Interviewer: The target is the FAD assembly factor SdhE from Hyphomicrobiales: MNMRDCNVTTPADRDSTPADESRRRKLGFRCWHRGTREMDLLLGRFADANLAAMSDAEVAELERLVEAPDPELFGWIAGTRPVPANYDTPMLAAIRDFHRRHPVSGAI

The starting antibody Fv, with its heavy chain (HC) and light chain (LC) each numbered sequentially, is: VH: EVQLVESGGGLVQPGGSLRLSCAASGFSISSPAMHWVRKAPGKGLEWVARIYASSGSTRYADSVKGRFTISADTSKNTAYLQMNSLRAEDTAVYYCSRSLSIDNMAFEYWGQGTLVTVSS VL: DIQMTQSPSSLSASVGDRVTITCRASQDIEDELAWYQEKPGKAPKLLIYSATTLQSGVPSRFSGSRSGTDFTLTISSLQPEDFATYYCQQVEYYPFTFGQGTKVEIK

Predicted starting complex, target first:
């Protein structure tokens, strides 16, 4: 089994329905399957750590953010590209802060 | 009906402080972003600050950074601008505004403004 | 910061005239440009967002266009209520910046 399909599950923080569980599992899968190792690790680890505890509004914002093209999204997270105002949001800040605390390139 | 009402403007000496309020009705200030914009006499419009009330995340124009603080109280559906160390060039009509949507940051709604005069 | 250079600073026109106002961004802002109308004693009113999209309730005589970093607001047939000051604003990157304004006056 591919562990990249696993959502981080912390059901004690919120009630959930089968549709809610399916939505979060799908989003976690999208975060892990970007097509490059670095993007998979950047988004996948963040999703594993945070997705289960997110509010519905936070889930919607992450869903919107991962629709952005990966070269732009990577540049925004890494700080190598200017961030457009409509993506300069609390969710992007949370991802940047997470990766400051858990850097991908230094892990192995 | 959507409405934004600014208050708290007035006359203040240089170095003084003033707190502006922006009471919102017809929508929740929790989303999208809320902004302050000012228009000095004989000059154009200048963006001042932005807040996402849901997280407290803020941005400021360089001209006010370190002196002004934008904040929000979602239980009162009200945004604030705390202005410290005021200078003559801060004299302006101050508007609060709301972004059109999360995807478009154009200012859809504006209050009628509140005048701040900084003069000896 | 992105400079927005608006021209002309003022113009005189008659009712029924075609009016064109231009705005140039100092760098690429995609289509993230808005146009506002300001009348004395009133707050600005959003006319156009995303360079070309007409805000709800705005008359169809107003239109916006983009060519690269050059943006244009056109009023196809000026009406008495259109005498006002017009501002462009870029909303692609913070800090958001405005053009200096164009005052449209009765000839």
């Amino acid at each position: 089994m591919n562990m990249r399909d696993c959502n981080v599950t912390t059901p004690a923080d919120r009630d959930s329905t089968p549709a809610d569980e399916s939505r979060r599992r799908k989003l976690g899968f999208r975060c892990w399957h970007r097509g490059t190792r670095e993007m998979d690790l950047l988004l996948g680890r963040f999703a594993d750590a945070n997705l289960a505890a997110m509010s519905d509004a936070e889930v919607a914002e992450l869903e919107r953010l991962v629709e952005a093209p990966d070269p732009e999204l990577f540049g925004w997270i890494a700080g190598t590209r200017p961030v457009p105002a409509n993506y300069d949001t609390p969710m992007l800040a949370a991802i940047r802060d997470f990766h400051r605390r858990h850097p991908v390139s230094g892990a192995i | 009906e959507v409405q934004l009402v600014e208050s708290g403007g007035g006359l203040v000496q240089p170095g003084g402080s003033l707190r502006l309020s922006c009471a919102a009705s017809g929508f929740s200030i929790s989303s999208p972003a809320m902004h302050w914009v000012r228009k000095a006499p004989g000059k154009g419009l200048e963006w001042v600050a932005r807040i996402y009330a849901s997280s407290g995340s803020t941005r400021y124009a360089d001209s006010v950074k370190g002196r002004f603080t934008i904040s929000a109280d979602t239980s009162k559906n009200t945004a604030y601008l705390q202005m410290n160390s005021l200078r003559a060039e801060d004299t302006a009509v101050y508007y609060c505004s709301r972004s059109l949507s999360i995807d478009n940051m154009a200012f859809e709604y504006w209050g009628q403004g509140t005048l701040v005069t900084v003069s000896s | 910061d992105i400079q927005m250079t608006q021209s002309p600073s003022s113009l005189s026109a008659s009712v029924g005239d075609r009016v064109t106002i231009t705005c140039r961004a100092s760098q690429d802002i995609e289509d993230e440009l808005a146009w506002y109308q300001e009348k004395p004693g009133k707050a600005p009113k959003l006319l156009i967002y995303s360079a070309t999209t007409l805000q709800s309730g705005v008359p169809s005589r107003f239109s916006g266009s983009r060519s690269g970093t050059d943006f244009t607001l056109t009023i196809s047939s000026l009406q008495p209520e259109d005498f006002a000051t017009y501002y462009c604003q870029q909303v692609e990157y913070y800090p958001f910046t405005f053009g200096q304004g164009t005052k449209v006056e009765i000839k």

Designer: All structures and binding effects here are computed, so experiments might show something different.

Interviewer: What happens with leucine in place of LC Phe96, in CDR-L3?

Designer: The phenylalanine rests against the target's Ala85. The swap is computed to be about neutral, so the starting sequence remains the working design. Leucine only grazes Ala85, which suggests that the ring's contact contributes little.

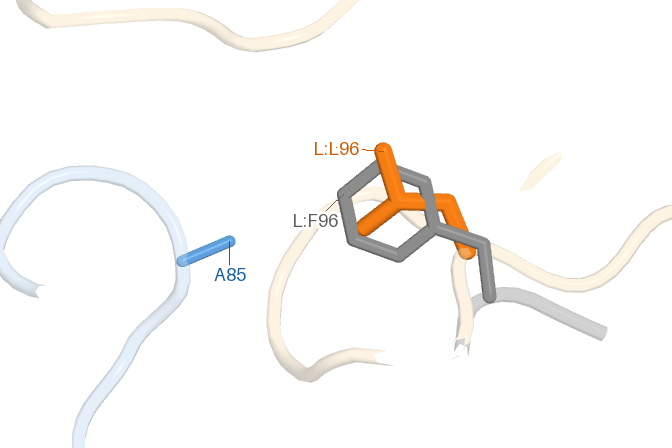
Leucine in place of LC Phe96 beside target Ala85, with the old side chain gray, the new one orange and target residues blue. The close-ups each come from a single predicted structure, whose polar contacts are dashed; the text follows the consensus of the predictions, so the two can differ.

Interviewer: How about alanine in place of HC Ile102, in CDR-H3, with lysine in place of LC Glu92, in CDR-L3?

Designer: Ile102 lies against target Arg64, and Glu92 makes a backbone-to-backbone hydrogen bond with target Ala85. The pair is computed to be favorable, and both swaps enter the working design. Alanine still touches Arg64, while lysine keeps the bond and adds contact with target Pro84. Less bulk at the arginine or extra packing on the proline could explain the gain.

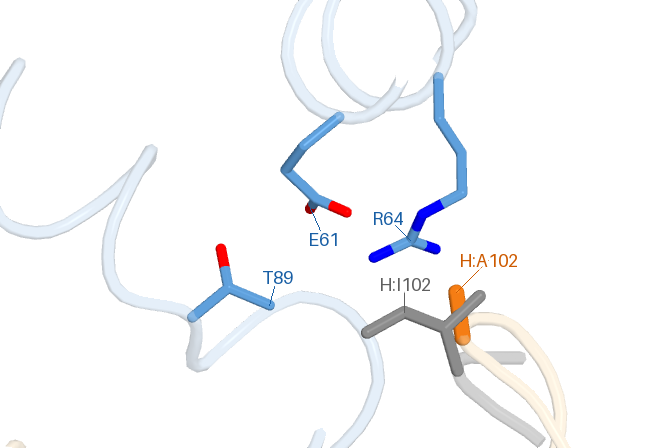
Alanine in place of HC Ile102, with target Glu61, Arg64 and Thr89.

Interviewer: And serine in place of HC Asp103, with leucine in place of LC Tyr93?

Designer: Asp103 forms a salt bridge with target Arg64 and a backbone hydrogen bond to target Asn86. Tyr93 covers the target's Pro82, Val83 and Pro84 loop. This variant is computed to be unfavorable and is dropped. Serine keeps the backbone bond but loses the salt bridge, leucine reaches only Pro82, and HC Ala102 loses touch with Arg64. Any of these losses could matter.

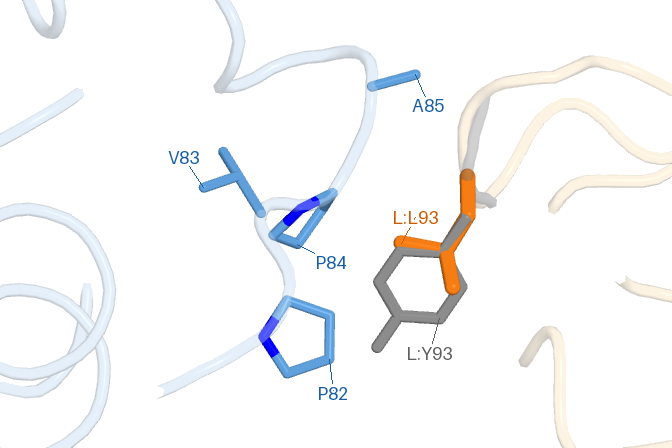
Leucine in place of LC Tyr93, with target Pro82, Val83, Pro84 and Ala85.

Interviewer: What about alanine in place of HC Ser57, in CDR-H2, and valine in place of LC Tyr93?

Designer: Here the serine touches target Pro90, and the tyrosine spans its three loop residues. Together the swaps are computed to be strongly unfavorable, and neither stays. No reliable binding arrangement emerges, so there are no new contacts to interpret. Valine may be too short for the loop, but its effect can't be separated from alanine's.

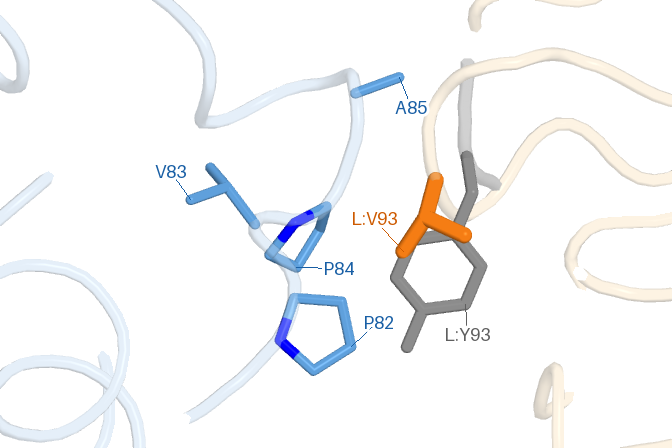
Valine in place of LC Tyr93, with target Pro82, Val83, Pro84 and Ala85.

Interviewer: Suppose the only swap is methionine in place of LC Tyr93?

Designer: That removes the ring lying across target Pro82 through Pro84. It is computed to be unfavorable, so tyrosine stays. Methionine reaches Pro82 and Val83 but misses Pro84, and HC Asp103 loses its backbone bond to target Asn86. Aromatic rings stack well against prolines, and a flexible chain probably can't supply the same broad face.

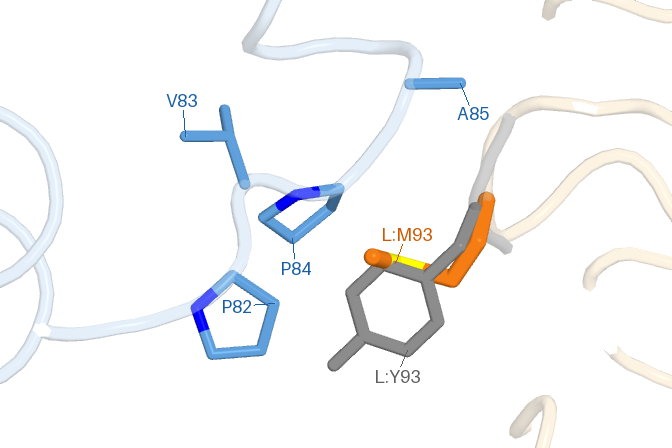
Methionine in place of LC Tyr93, with target Pro82, Val83, Pro84 and Ala85.

Interviewer: What does serine in place of HC Asn104 do, combined with leucine in place of LC Phe96?

Designer: Asn104, in CDR-H3, has no consistent contact with the target, while Phe96 meets target Ala85. The combination is computed to be favorable, and the working design takes both. Serine makes no lasting contact either, and leucine just brushes Ala85, so the contacts don't explain the gain. Leucine alone was neutral, which hints at serine, but that was in a different background.

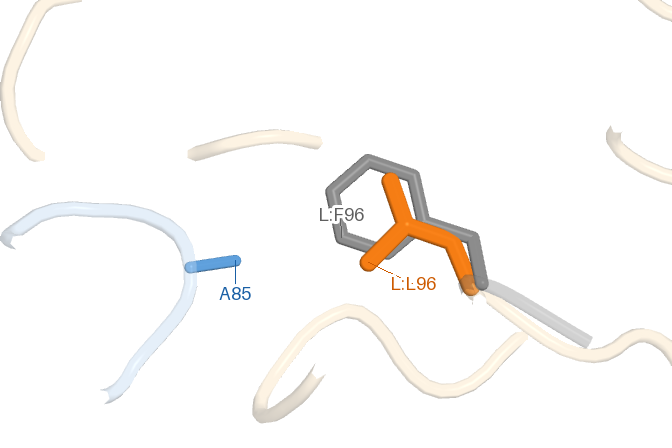
Leucine in place of LC Phe96, beside target Ala85.

Interviewer: How does tyrosine in place of HC Ala102 fare?

Designer: Alanine sits against target Arg64 and hydrogen-bonds to it through the backbone. The swap is computed to be unfavorable, and alanine is retained. Tyrosine touches both Glu61 and Arg64 on the target, but the hydrogen bond disappears. Its bulk may push the CDR-H3 backbone out of position.

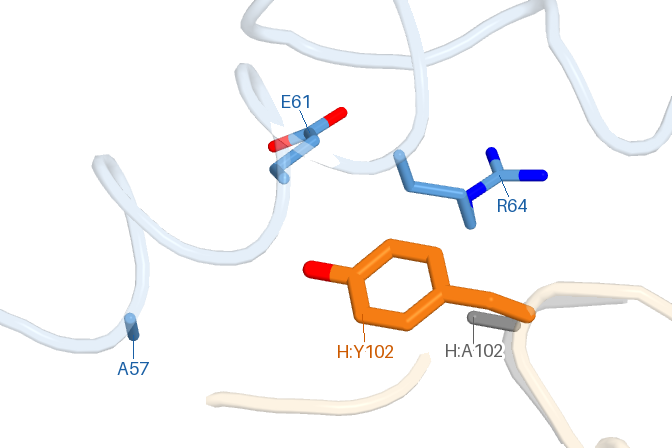
Tyrosine in place of HC Ala102, with target Ala57, Glu61 and Arg64.

Interviewer: And isoleucine in place of HC Tyr52, in CDR-H2?

Designer: This tyrosine lies against target Thr89 and Pro90. Replacing it is computed to be unfavorable, so it stays. Isoleucine only skims those two and Asp88. The shorter, branched side chain probably can't cover the surface as the ring does.

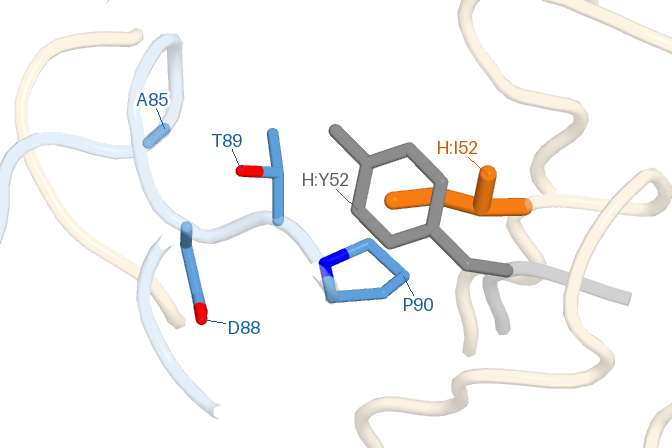
Isoleucine in place of HC Tyr52, with target Ala85, Asp88, Thr89 and Pro90.

Interviewer: What about asparagine in place of HC Ser55, in the same loop?

Designer: Serine touches target Pro90. The computed effect is essentially nil, and the working design keeps serine. Asparagine makes the same contact, so either small, uncharged polar residue seems to fit.

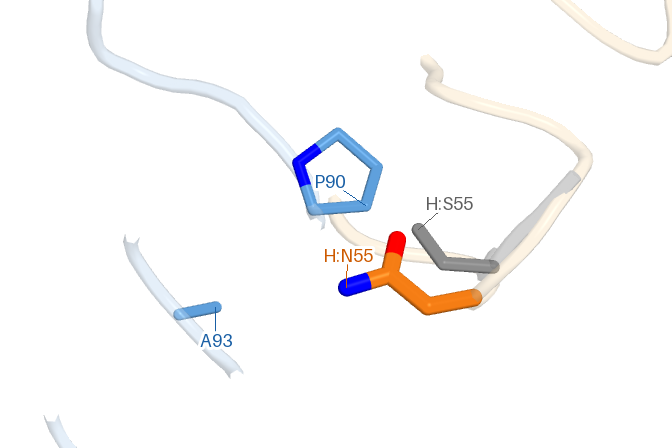
Asparagine in place of HC Ser55, with target Pro90 and Ala93.

Interviewer: Take glycine in place of HC Ser54, with isoleucine in place of LC Tyr93.

Designer: Ser54 only grazes target Pro90, whereas Tyr93 covers target Pro82 through Pro84. This pair is computed to be unfavorable by a wide margin and is discarded. Glycine has no stable contact, and isoleucine holds only Pro82. Lost loop coverage is a plausible cause, though glycine might also loosen CDR-H2.

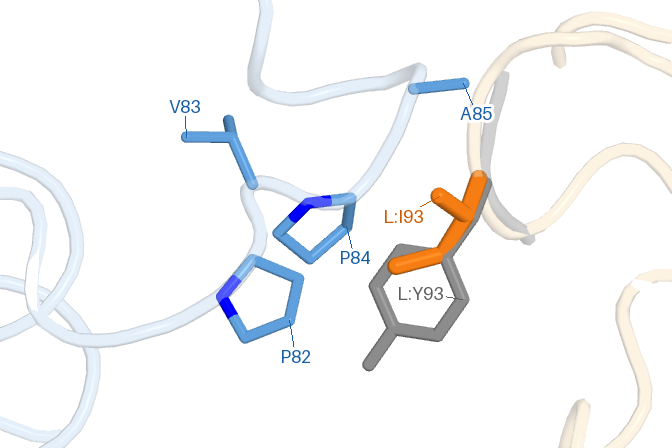
Isoleucine in place of LC Tyr93, with target Pro82, Val83, Pro84 and Ala85.

Interviewer: What comes of isoleucine in place of LC Lys92?

Designer: Lysine leans on target Pro84 and makes the backbone bond with target Ala85. The swap is computed to be unfavorable, so lysine remains. Isoleucine keeps the bond but loses Pro84. Lysine's long hydrocarbon stem probably provides the reach, though its charge may also count.

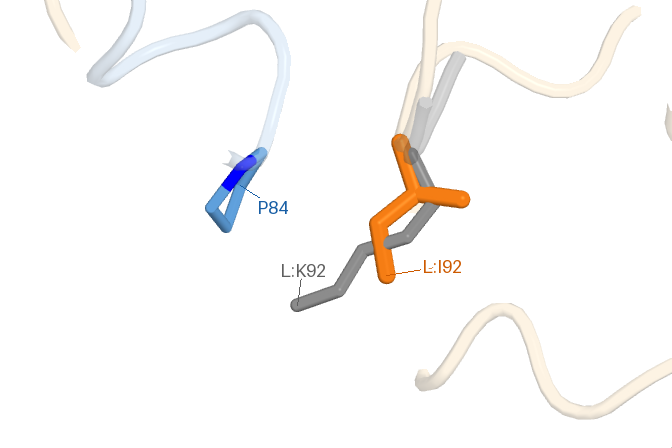
Isoleucine in place of LC Lys92, beside target Pro84.

Interviewer: And tyrosine in place of HC Ser57?

Designer: In the current working design, this serine has no persistent target contact. Tyrosine is computed to be favorable and is carried forward. It hydrogen-bonds to target Asp88 and lies across Asp88, Thr89, Pro90 and Ala93, where a loop runs into a helix. It likely helps by covering unused surface while offering the aspartate a polar partner.

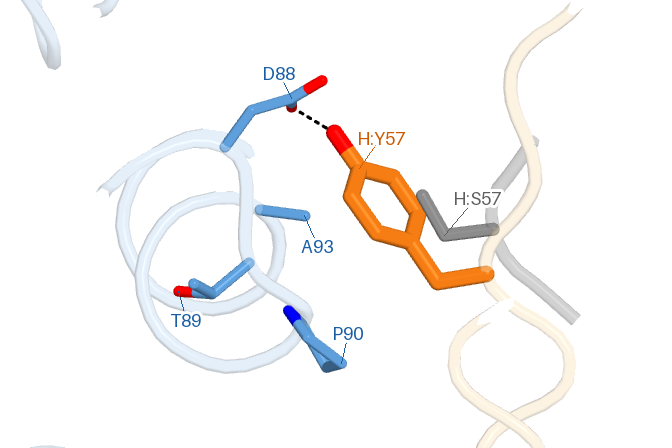
Tyrosine in place of HC Ser57, with target Asp88, Thr89, Pro90 and Ala93.

Interviewer: What about glutamate in place of HC Arg50, with arginine in place of HC Asp103?

Designer: Arg50, in CDR-H2, forms a salt bridge with target Asp88 and hydrogen-bonds to its backbone. Asp103 pairs with target Arg64 and bonds to target Asn86. Reversing both charges is computed to be highly unfavorable, and the variant is dropped. Glutamate makes no stable contact, and the new arginine keeps the Asn86 bond but sits against the like-charged Arg64. HC Tyr57 loses Asp88 and HC Tyr52 loses Thr89, although HC Arg59 gains a bond to the Asp88 backbone. Mismatched charge is the likely cause, with each swap's share unknown.

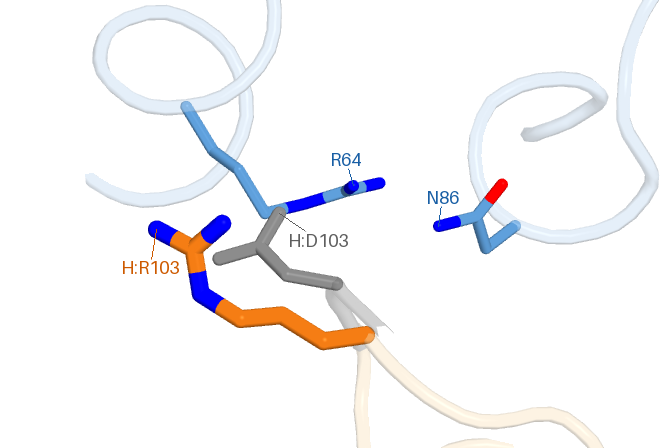
Arginine in place of HC Asp103, with target Arg64 and Asn86.

Interviewer: How about leucine in place of LC Val91, with isoleucine in place of LC Tyr93?

Designer: Valine brushes target Ala85, and tyrosine spans target Pro82 through Pro84. The result is computed to be unfavorable, leaving the working design unchanged. Leucine sits no more snugly on Ala85, and isoleucine again touches only Pro82. That fits a need for the ring, without ruling out a cost from leucine.

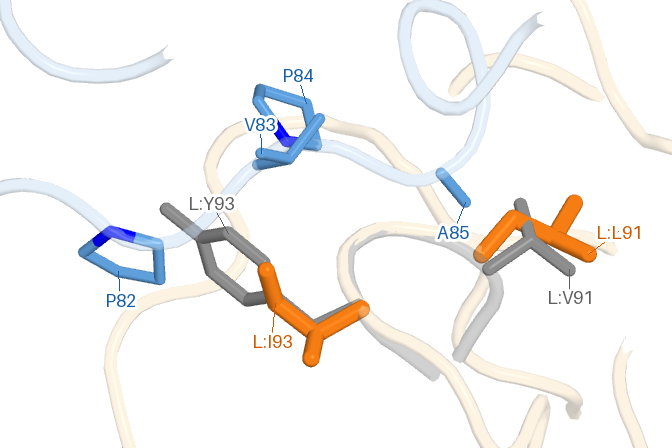
Isoleucine in place of LC Tyr93 and leucine in place of LC Val91, with target Pro82, Val83, Pro84 and Ala85.

Interviewer: And aspartate in place of both HC Arg50 and HC Ser55?

Designer: The arginine holds target Asp88, and the serine touches target Pro90. These swaps are computed to be severely unfavorable, and neither is kept. The binder has no dependable predicted placement. Added negative charge near Asp88 may repel the target, but neither swap is tested alone.

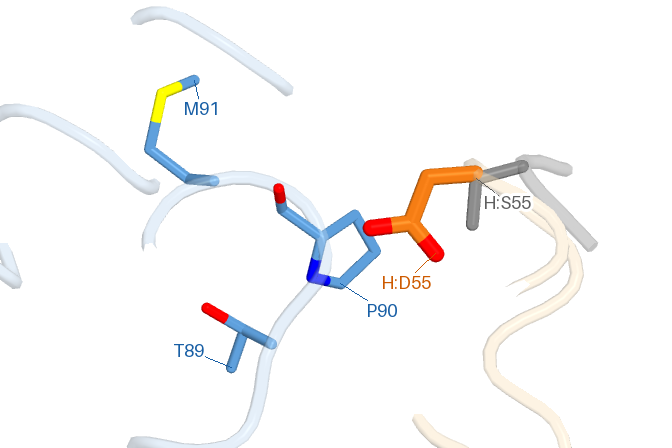
Aspartate in place of HC Ser55, with the variant laid onto the earlier design's pose beside target Thr89, Pro90 and Met91.

Interviewer: Which design comes out best overall?

Designer: The working design carrying HC Tyr57, Ala102 and Ser104 with LC Lys92 and Leu96. It is computed to be far more favorable than the start, with a confidently predicted interface. Its sequence is: VH: EVQLVESGGGLVQPGGSLRLSCAASGFSISSPAMHWVRKAPGKGLEWVARIYASSGYTRYADSVKGRFTISADTSKNTAYLQMNSLRAEDTAVYYCSRSLSADSMAFEYWGQGTLVTVSS VL: DIQMTQSPSSLSASVGDRVTITCRASQDIEDELAWYQEKPGKAPKLLIYSATTLQSGVPSRFSGSRSGTDFTLTISSLQPEDFATYYCQQVKYYPLTFGQGTKVEIK

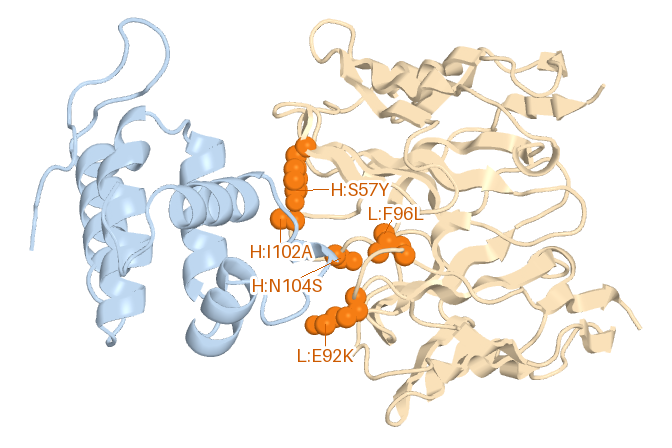
The whole final complex, with the target pale blue, the binder pale orange and side chains that differ from the start as orange spheres.

Interviewer: What does this target want from a binder?

Designer: The predictions favor aromatic faces against its prolines: LC Tyr93 across Pro82 through Pro84, and HC Tyr52 and Tyr57 around Thr89 and Pro90. They also favor complementary charges, with HC Arg50 and Arg59 at target Asp88, and HC Asp103 at target Arg64. LC Lys92 supplies reach to Pro84, while small residues suit HC positions 55 and 102. HC Met105 and LC Tyr94 flank target Ala85, though neither is varied.

The predictions argue against aliphatic replacements for HC Tyr52 or LC Tyr93, and against a bulky ring at HC position 102. From paired swaps only, they also warn against acidic residues facing Asp88 or a positive charge facing Arg64.